Client: The target is the SRCR domain of human neurotrypsin: VRLMDGENKKEGRVEVFINGQWGTICDDGWTDKDAAVICRQLGYKGPARARTMAYFGEGKGPIHVDNVKCTGNERSLADCIKQDIGRHNCRHSEDAGVICDY

The starting design is a 79-residue minibinder: SHHHSSEEVEEERQRRLLQRFNKLILKAQAAADAGDAVEIRRYRAQMKKLAKQIKNPKYRKNAANDFEDIDEKLAEALQ

A model of the two together, with the target as the first chain:
Amino acid sequence: VRLMDGENKKEGRVEVFINGQWGTICDDGWTDKDAAVICRQLGYKGPARARTMAYFGEGKGPIHVDNVKCTGNERSLADCIKQDIGRHNCRHSEDAGVICDY
Amino acid sequence: SHHHSSEEVEEERQRRLLQRFNKLILKAQAAADAGDAVEIRRYRAQMKKLAKQIKNPKYRKNAANDFEDIDEKLAEALQ
């Protein structure tokens, strides 16, 4: 995964490369538990905060993932409950972000 | 339903195959984020086995791009 358009490397819009393209995550059900998993996957060990409503701006390309429901203890996004890749009812005004080690 | 056409069975198999492939992509990306070249190679091998079974030309092209991304990440992890 990568974090885009933050003020530094520890924050931004969450993007994943799937089906040949970088794409975004919809903020439906997006919480600090999900942010914790993303930040942990990137190697951050401090507190994590979710951002919604395209706080870091709207992404490009597909919206890859929706309704991510992590417990907060997963090692990576791969292990969280989520809708099938490409299934969503969202627009980029709903792109999810994180702030790691805040 | 007690019976599905052979075409419907194959469509469902392809859908499940693609979801399995996408989950492996996410695992390979997690390994790349951790800098773990051994795990990147392991998931890449599993991706390759599944990719041979993808029939739709668009998804085969997408898979080629997914492999290019993973191979770039593997090269970075081996530096």

How does it sit?

Consultant: Every structure and binding change here is a computational prediction, not an observation. Binder helix 1 supplies most of the interface. Its Q19 meets target D84 and I85, N22 lies against target I18 and I85, and L26 against target I18 and A78. Its K27 forms a salt bridge with target D79, while Q29 hydrogen-bonds to target F17, and D33 to target V1 and Q41. From helix 3, N62 touches target N19, D66 bonds to target N19 and G20, and D69 rests on target F17.

Client: The first step is Q29E. Binder Q29 hydrogen-bonds to the backbone of target F17. What happens?

Consultant: It comes out far behind in the prediction, and the binder cannot be placed reliably. Glutamate adds a charge and cannot donate a hydrogen bond, which the starting interface may be unable to accommodate. The starting design stays.

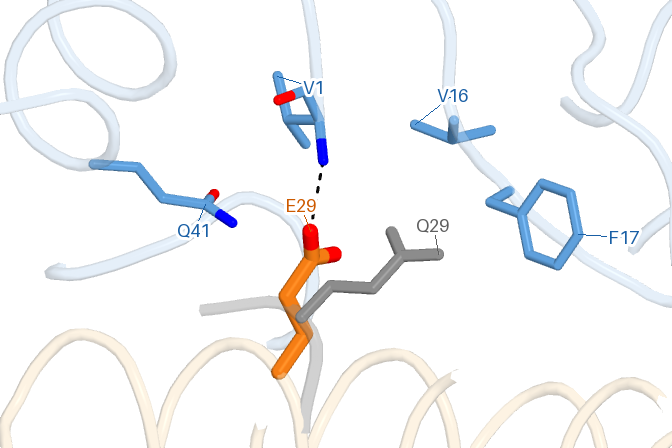
Q29E near target V1, V16, F17 and Q41, with the old side chain gray, the new one orange and target residues blue. In every panel, a dashed line is a polar contact in that particular model; the text counts only contacts that most of the models share.

Client: What about Q29E+D69Y? Both original residues touch target F17.

Consultant: This is expected to be a much stronger binder, and becomes the best design so far. Binder Y69 lies against target F17 and W22, while E29 touches target V1 and F17 and bonds to their backbone. Since Q29E alone does badly, D69Y makes the difference here, probably because its ring suits two aromatic neighbours better than a small, charged aspartate does. Whether E29 helps alongside it is unknown.

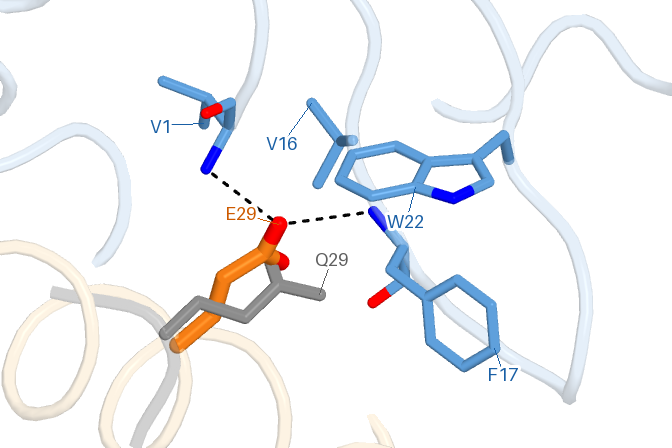
Q29E with target V1, V16, F17 and W22.

Client: On that design, how about D33Q+V38A? Binder D33 bonds to target Q41 and the V1 backbone; V38, in helix 2, has no lasting target contact.

Consultant: The prediction is about level, so neither swap is kept. Q33 still touches target Q41 but makes neither hydrogen bond, and A38 stays off the interface. The salt bridge from binder K27 also goes, suggesting that these polar links are individually dispensable.

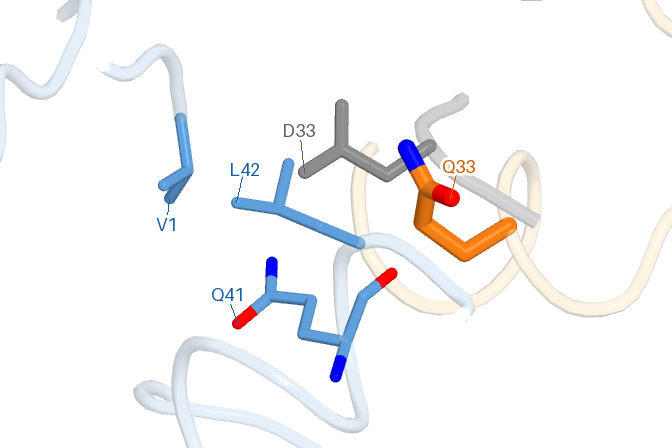
D33Q with target V1, Q41 and L42.

Client: And D33H alone, replacing those same links to target V1 and Q41?

Consultant: It roughly ties by the score, and D33 stays. Histidine bonds to the backbone of target R40 and Q41 and leans on Q41 and L42. Meanwhile binder E29 loses target F17 and the K27 salt bridge opens, so gains and losses may cancel.

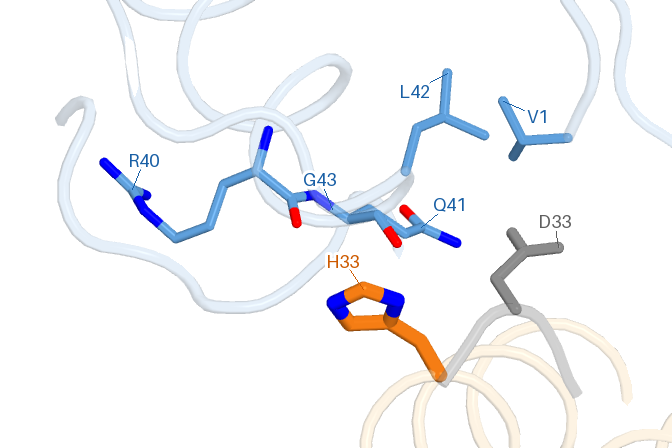
D33H with target V1, R40, Q41, L42 and G43.

Client: In helix 3, binder N65 only grazes target F17 and G20. What does N65L do?

Consultant: It comes out ahead in the prediction and joins the best design so far. Leucine settles against target G20. Glycine has no side chain to cover its backbone, so a nonpolar group can approach closely, and leucine probably covers that spot with less cost in shedding water than asparagine would.

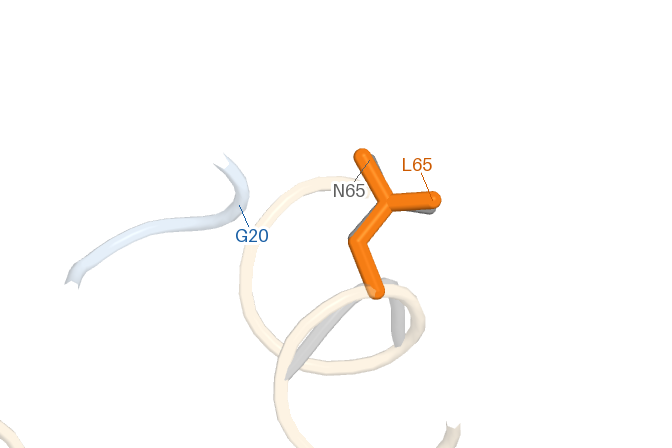
N65L with target G20.

Client: Next door, binder D66 touches target N19 and bonds to the backbone of N19 and G20. How does D66L fare?

Consultant: It is far inferior by the score and is dropped. No dependable bound arrangement emerges. Leucine's side chain cannot hydrogen-bond, so the likely cause is losing a polar anchor on this target loop.

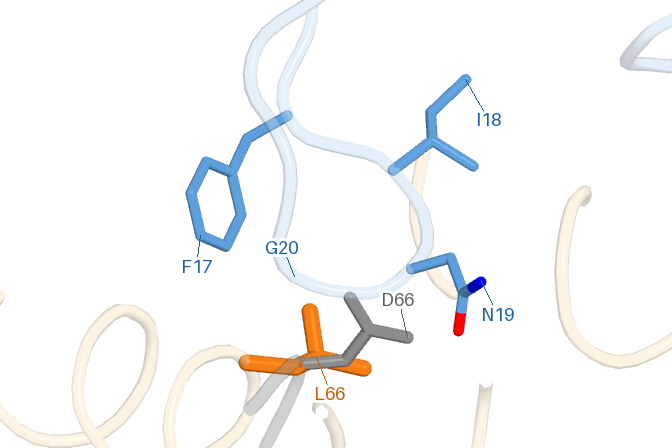
D66L with target F17, I18, N19 and G20.

Client: Binder A63, also in helix 3, makes no consistent target contact. What about A63I?

Consultant: Predicted binding hardly moves, and alanine stays. Isoleucine does not engage the target either, so its extra bulk apparently adds nothing to the interface.

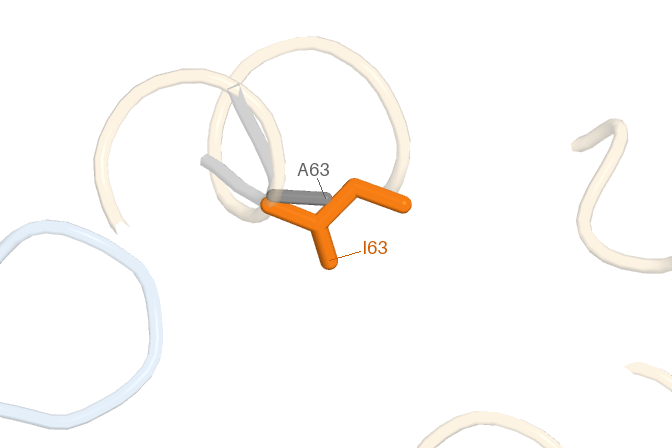
A63I, with no target residue near enough to draw.

Client: Binder Q19 rests against target D84 and bonds to the I85 backbone. Does Q19N matter?

Consultant: The two come out about even, so glutamine remains. The shorter asparagine still touches target D84 and bonds to it instead of I85, plausibly trading one hydrogen bond for a comparable one.

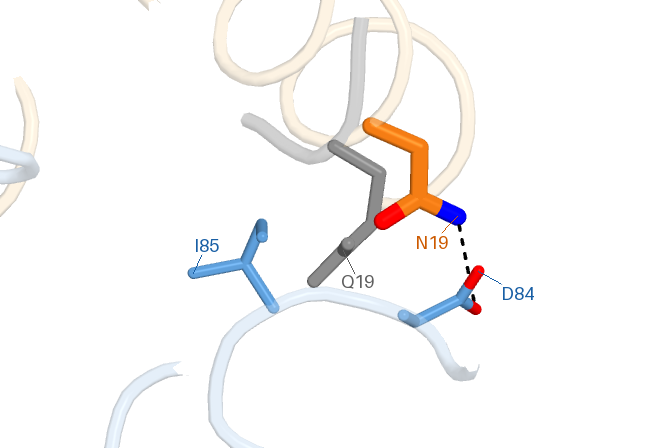
Q19N with target D84 and I85.

Client: In the best design so far, binder N22 touches target I85. What comes of N22M?

Consultant: Expected binding is much the same, and the swap is not kept. The flexible methionine reaches target I18, N19 and I85, but binder I25 leaves target I18 and the K27 salt bridge is lost. Broader contact at one position may be paid for elsewhere.

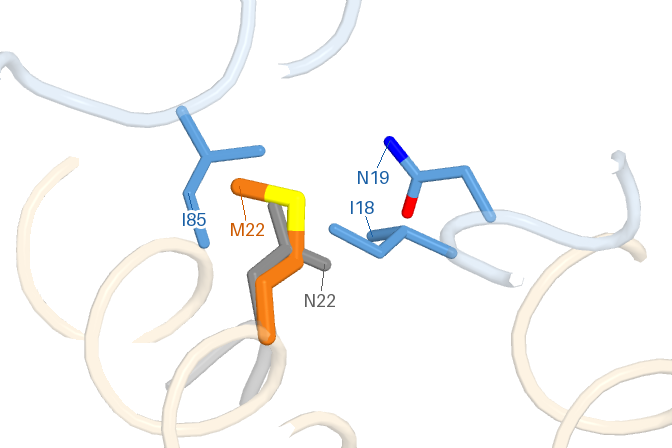
N22M with target I18, N19 and I85.

Client: How about L26K+D33N? Binder L26 sits against target I18, A78 and K82, and D33 bonds to target V1 and Q41.

Consultant: That is expected to be a far weaker binder, with no trustworthy placement, and is set aside. Neither swap is isolated, though position 33 tolerates other residues. I suspect L26K, which would put a positive charge on a largely nonpolar patch beside target K82, itself positive.

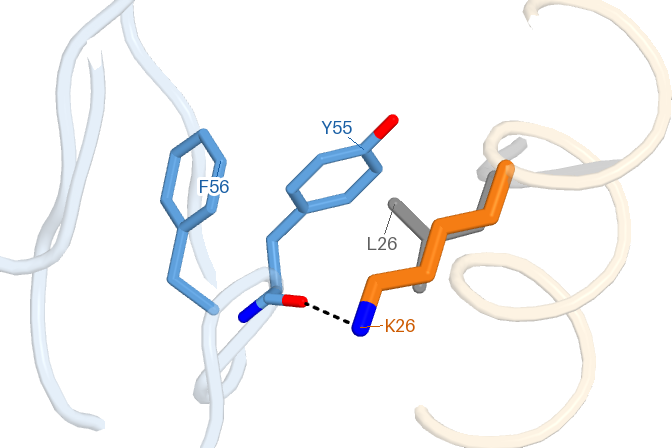
L26K with target Y55 and F56, the old binder overlaid on the new pose.

Client: Binder A30, in helix 1, just brushes target Q41 and S76. What about A30H?

Consultant: It comes out behind in the prediction, so alanine stays. Histidine reaches target R75 and S76, while binder L26, K27 and E29 lose their respective contacts with target K82, D79 and V1. The larger ring may shift how the helix sits.

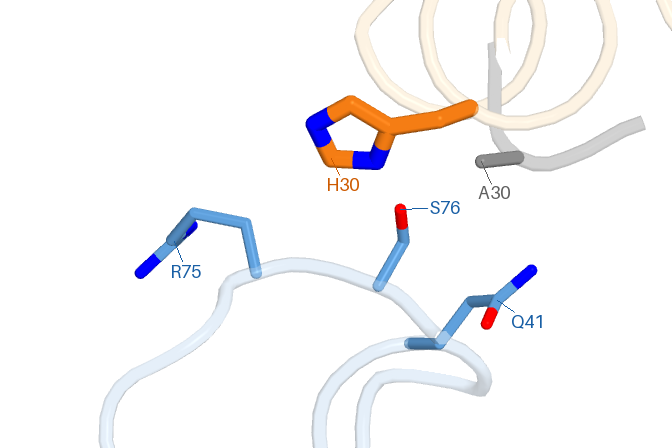
A30H with target Q41, R75 and S76.

Client: On the same helix, binder I25 lies against target I18. What does I25S give?

Consultant: There is little difference by the score, and I25 is retained. Serine only skims target F17. Giving up the I18 contact so cheaply suggests that this position carries little load.

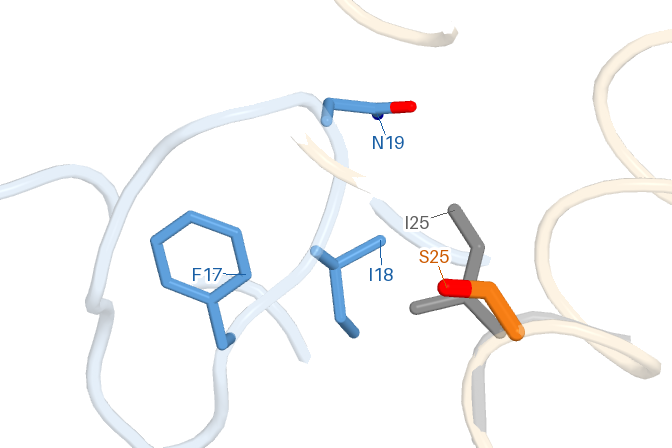
I25S with target F17, I18 and N19.

Client: And Q19V+I25Y, where binder Q19 meets target D84 and I85, and I25 meets target I18?

Consultant: This step finishes level in the prediction and is not carried forward. Valine keeps the target D84 contact without the I85 bond. Tyrosine touches target F17 and I18 and bonds to the F17 backbone, as binder E29 lets go of F17. One binder residue may simply be taking over from another.

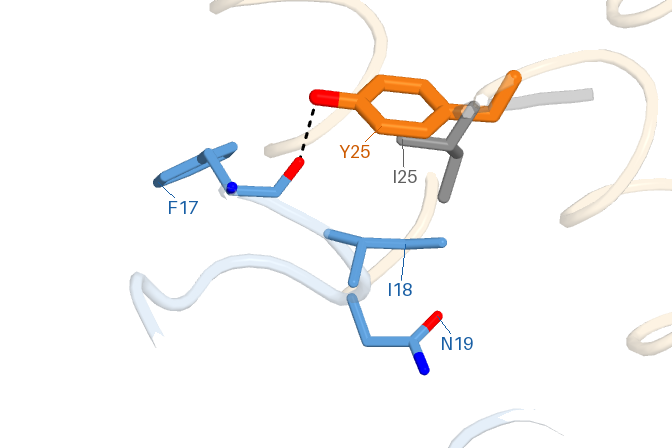
I25Y with target F17, I18 and N19.

Client: Binder E29 touches target V1 and F17 and bonds to the backbone of both. How does E29D compare?

Consultant: It is superior by the score and becomes the best design so far. Aspartate keeps only the bond to the target V1 backbone, which binder D33 now gives up. The shorter side chain may hold that bond with less loss of flexibility, but the thinner set of contacts does not itself explain the gain.

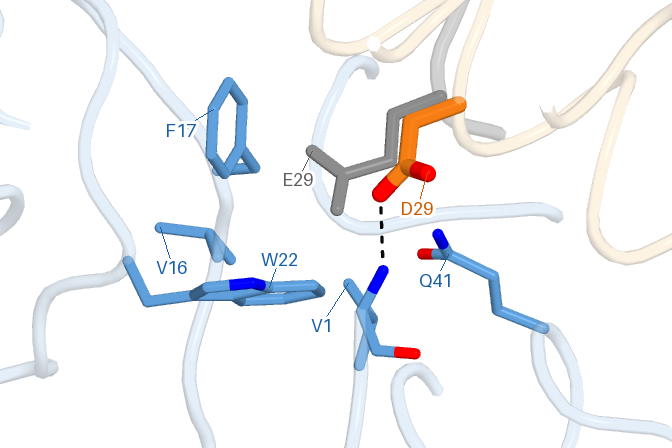
E29D with target V1, V16, F17, W22 and Q41.

Client: That leaves binder D33 touching and bonding to target Q41. What about D33F?

Consultant: It is expected to bind about as well, so D33 remains. Phenylalanine lies against target V1 and L42 instead, apparently exchanging a polar contact for a nonpolar one of similar worth.

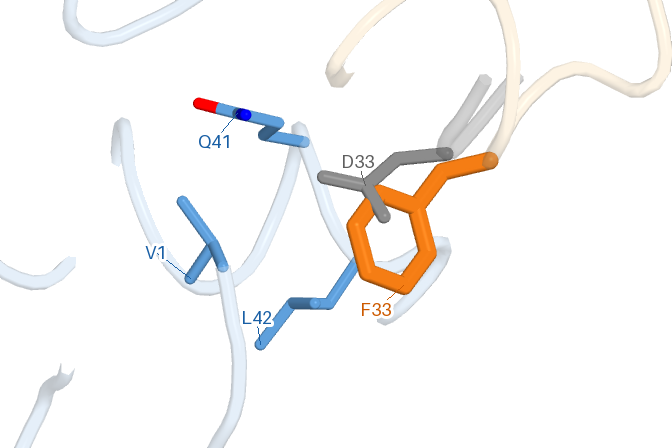
D33F with target V1, Q41 and L42.

Client: What if D33H replaces that link to target Q41, now with binder D29 present?

Consultant: Again the prediction is essentially unchanged, and the swap is left out. Histidine now bonds to the target V1 backbone and touches L42. This corner seems to offer several interchangeable partners.

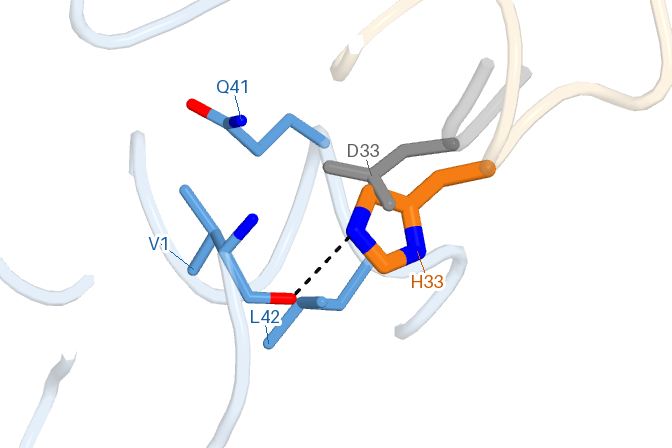
D33H with target V1, Q41 and L42.

Client: How does Q19W+N62Q do? Binder Q19 contacts target D84 and I85, and binder N62 rests on target N19.

Consultant: The pair comes out behind in the prediction and is dropped. Tryptophan touches and bonds to target D84 but loses I85, while Q62 still meets target N19. The bulky ring may fit poorly, but either swap could be responsible.

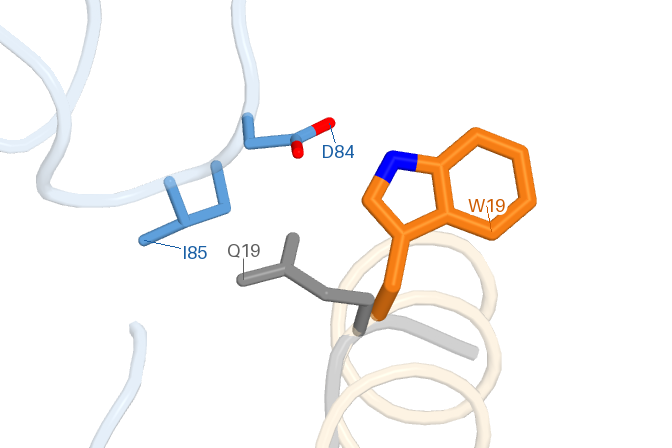
Q19W with target D84 and I85.

Client: And N62A alone, at that contact with target N19?

Consultant: By the score it is a near tie, and N62 stays. Even alanine reaches target N19, so the amide seems unnecessary. A new salt bridge between binder R15 and target D84 could also be compensating.

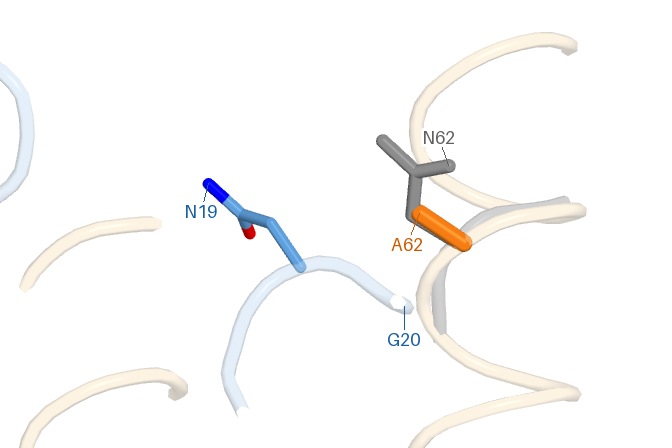
N62A with target N19 and G20.

Client: What about Q19I, given glutamine's contact with target D84 and its bond to the I85 backbone?

Consultant: It is expected to be a weaker binder, so Q19 is kept. Isoleucine touches target D84 without a hydrogen bond, and binder N22 loses target I18. The missing bond cannot be the whole reason, since valine also lacks it and comes out level, albeit with I25Y and E29. The contacts leave this one unresolved.

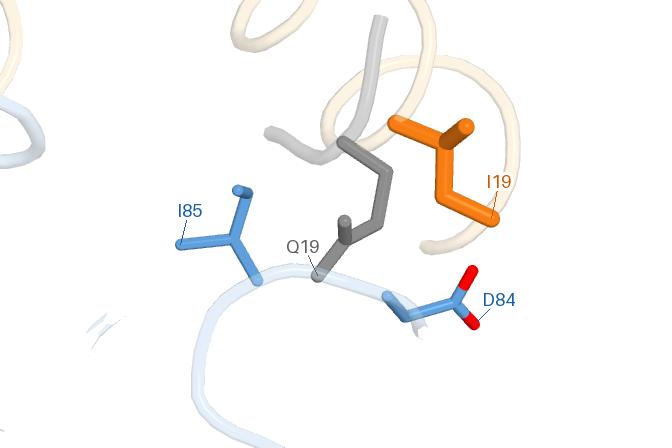
Q19I with target D84 and I85.

Client: Which design ranks highest overall?

Consultant: The one carrying Q29D+N65L+D69Y relative to the start. It comes out far ahead of the starting design in the prediction, with a confidently modelled interface. Its sequence is: SHHHSSEEVEEERQRRLLQRFNKLILKADAAADAGDAVEIRRYRAQMKKLAKQIKNPKYRKNAALDFEYIDEKLAEALQ

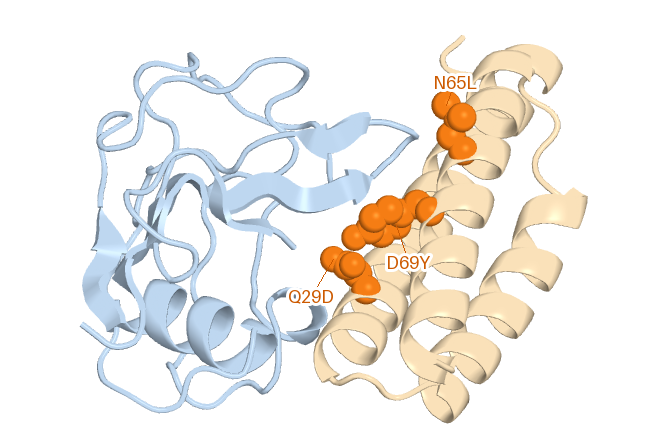
The whole final complex, with the target pale blue, the binder pale orange and side chains that differ from the start as orange spheres.

Client: So what does this target want from a binder?

Consultant: The predictions favor a helix 3 that matches the target's stretch from F17 to W22: an aromatic residue at binder position 69 against F17 and W22, leucine at 65 over G20, and aspartate at 66 bonding to the loop backbone. On helix 1, with Y69 present, they prefer aspartate to glutamate at 29, facing target V1. They also favor a small residue at 30 and probably a nonpolar one at 26, against target I18 and A78. Glutamine or asparagine suits binder position 19.

Binder positions 22, 25, 33, 62 and 63 accept the single swaps made there without predicted gain. The changes to avoid are leucine at 66, histidine at 30, isoleucine at 19, and glutamate at 29 without Y69. Lysine at 26 and tryptophan at 19 are suspect too, though each appears only alongside another swap.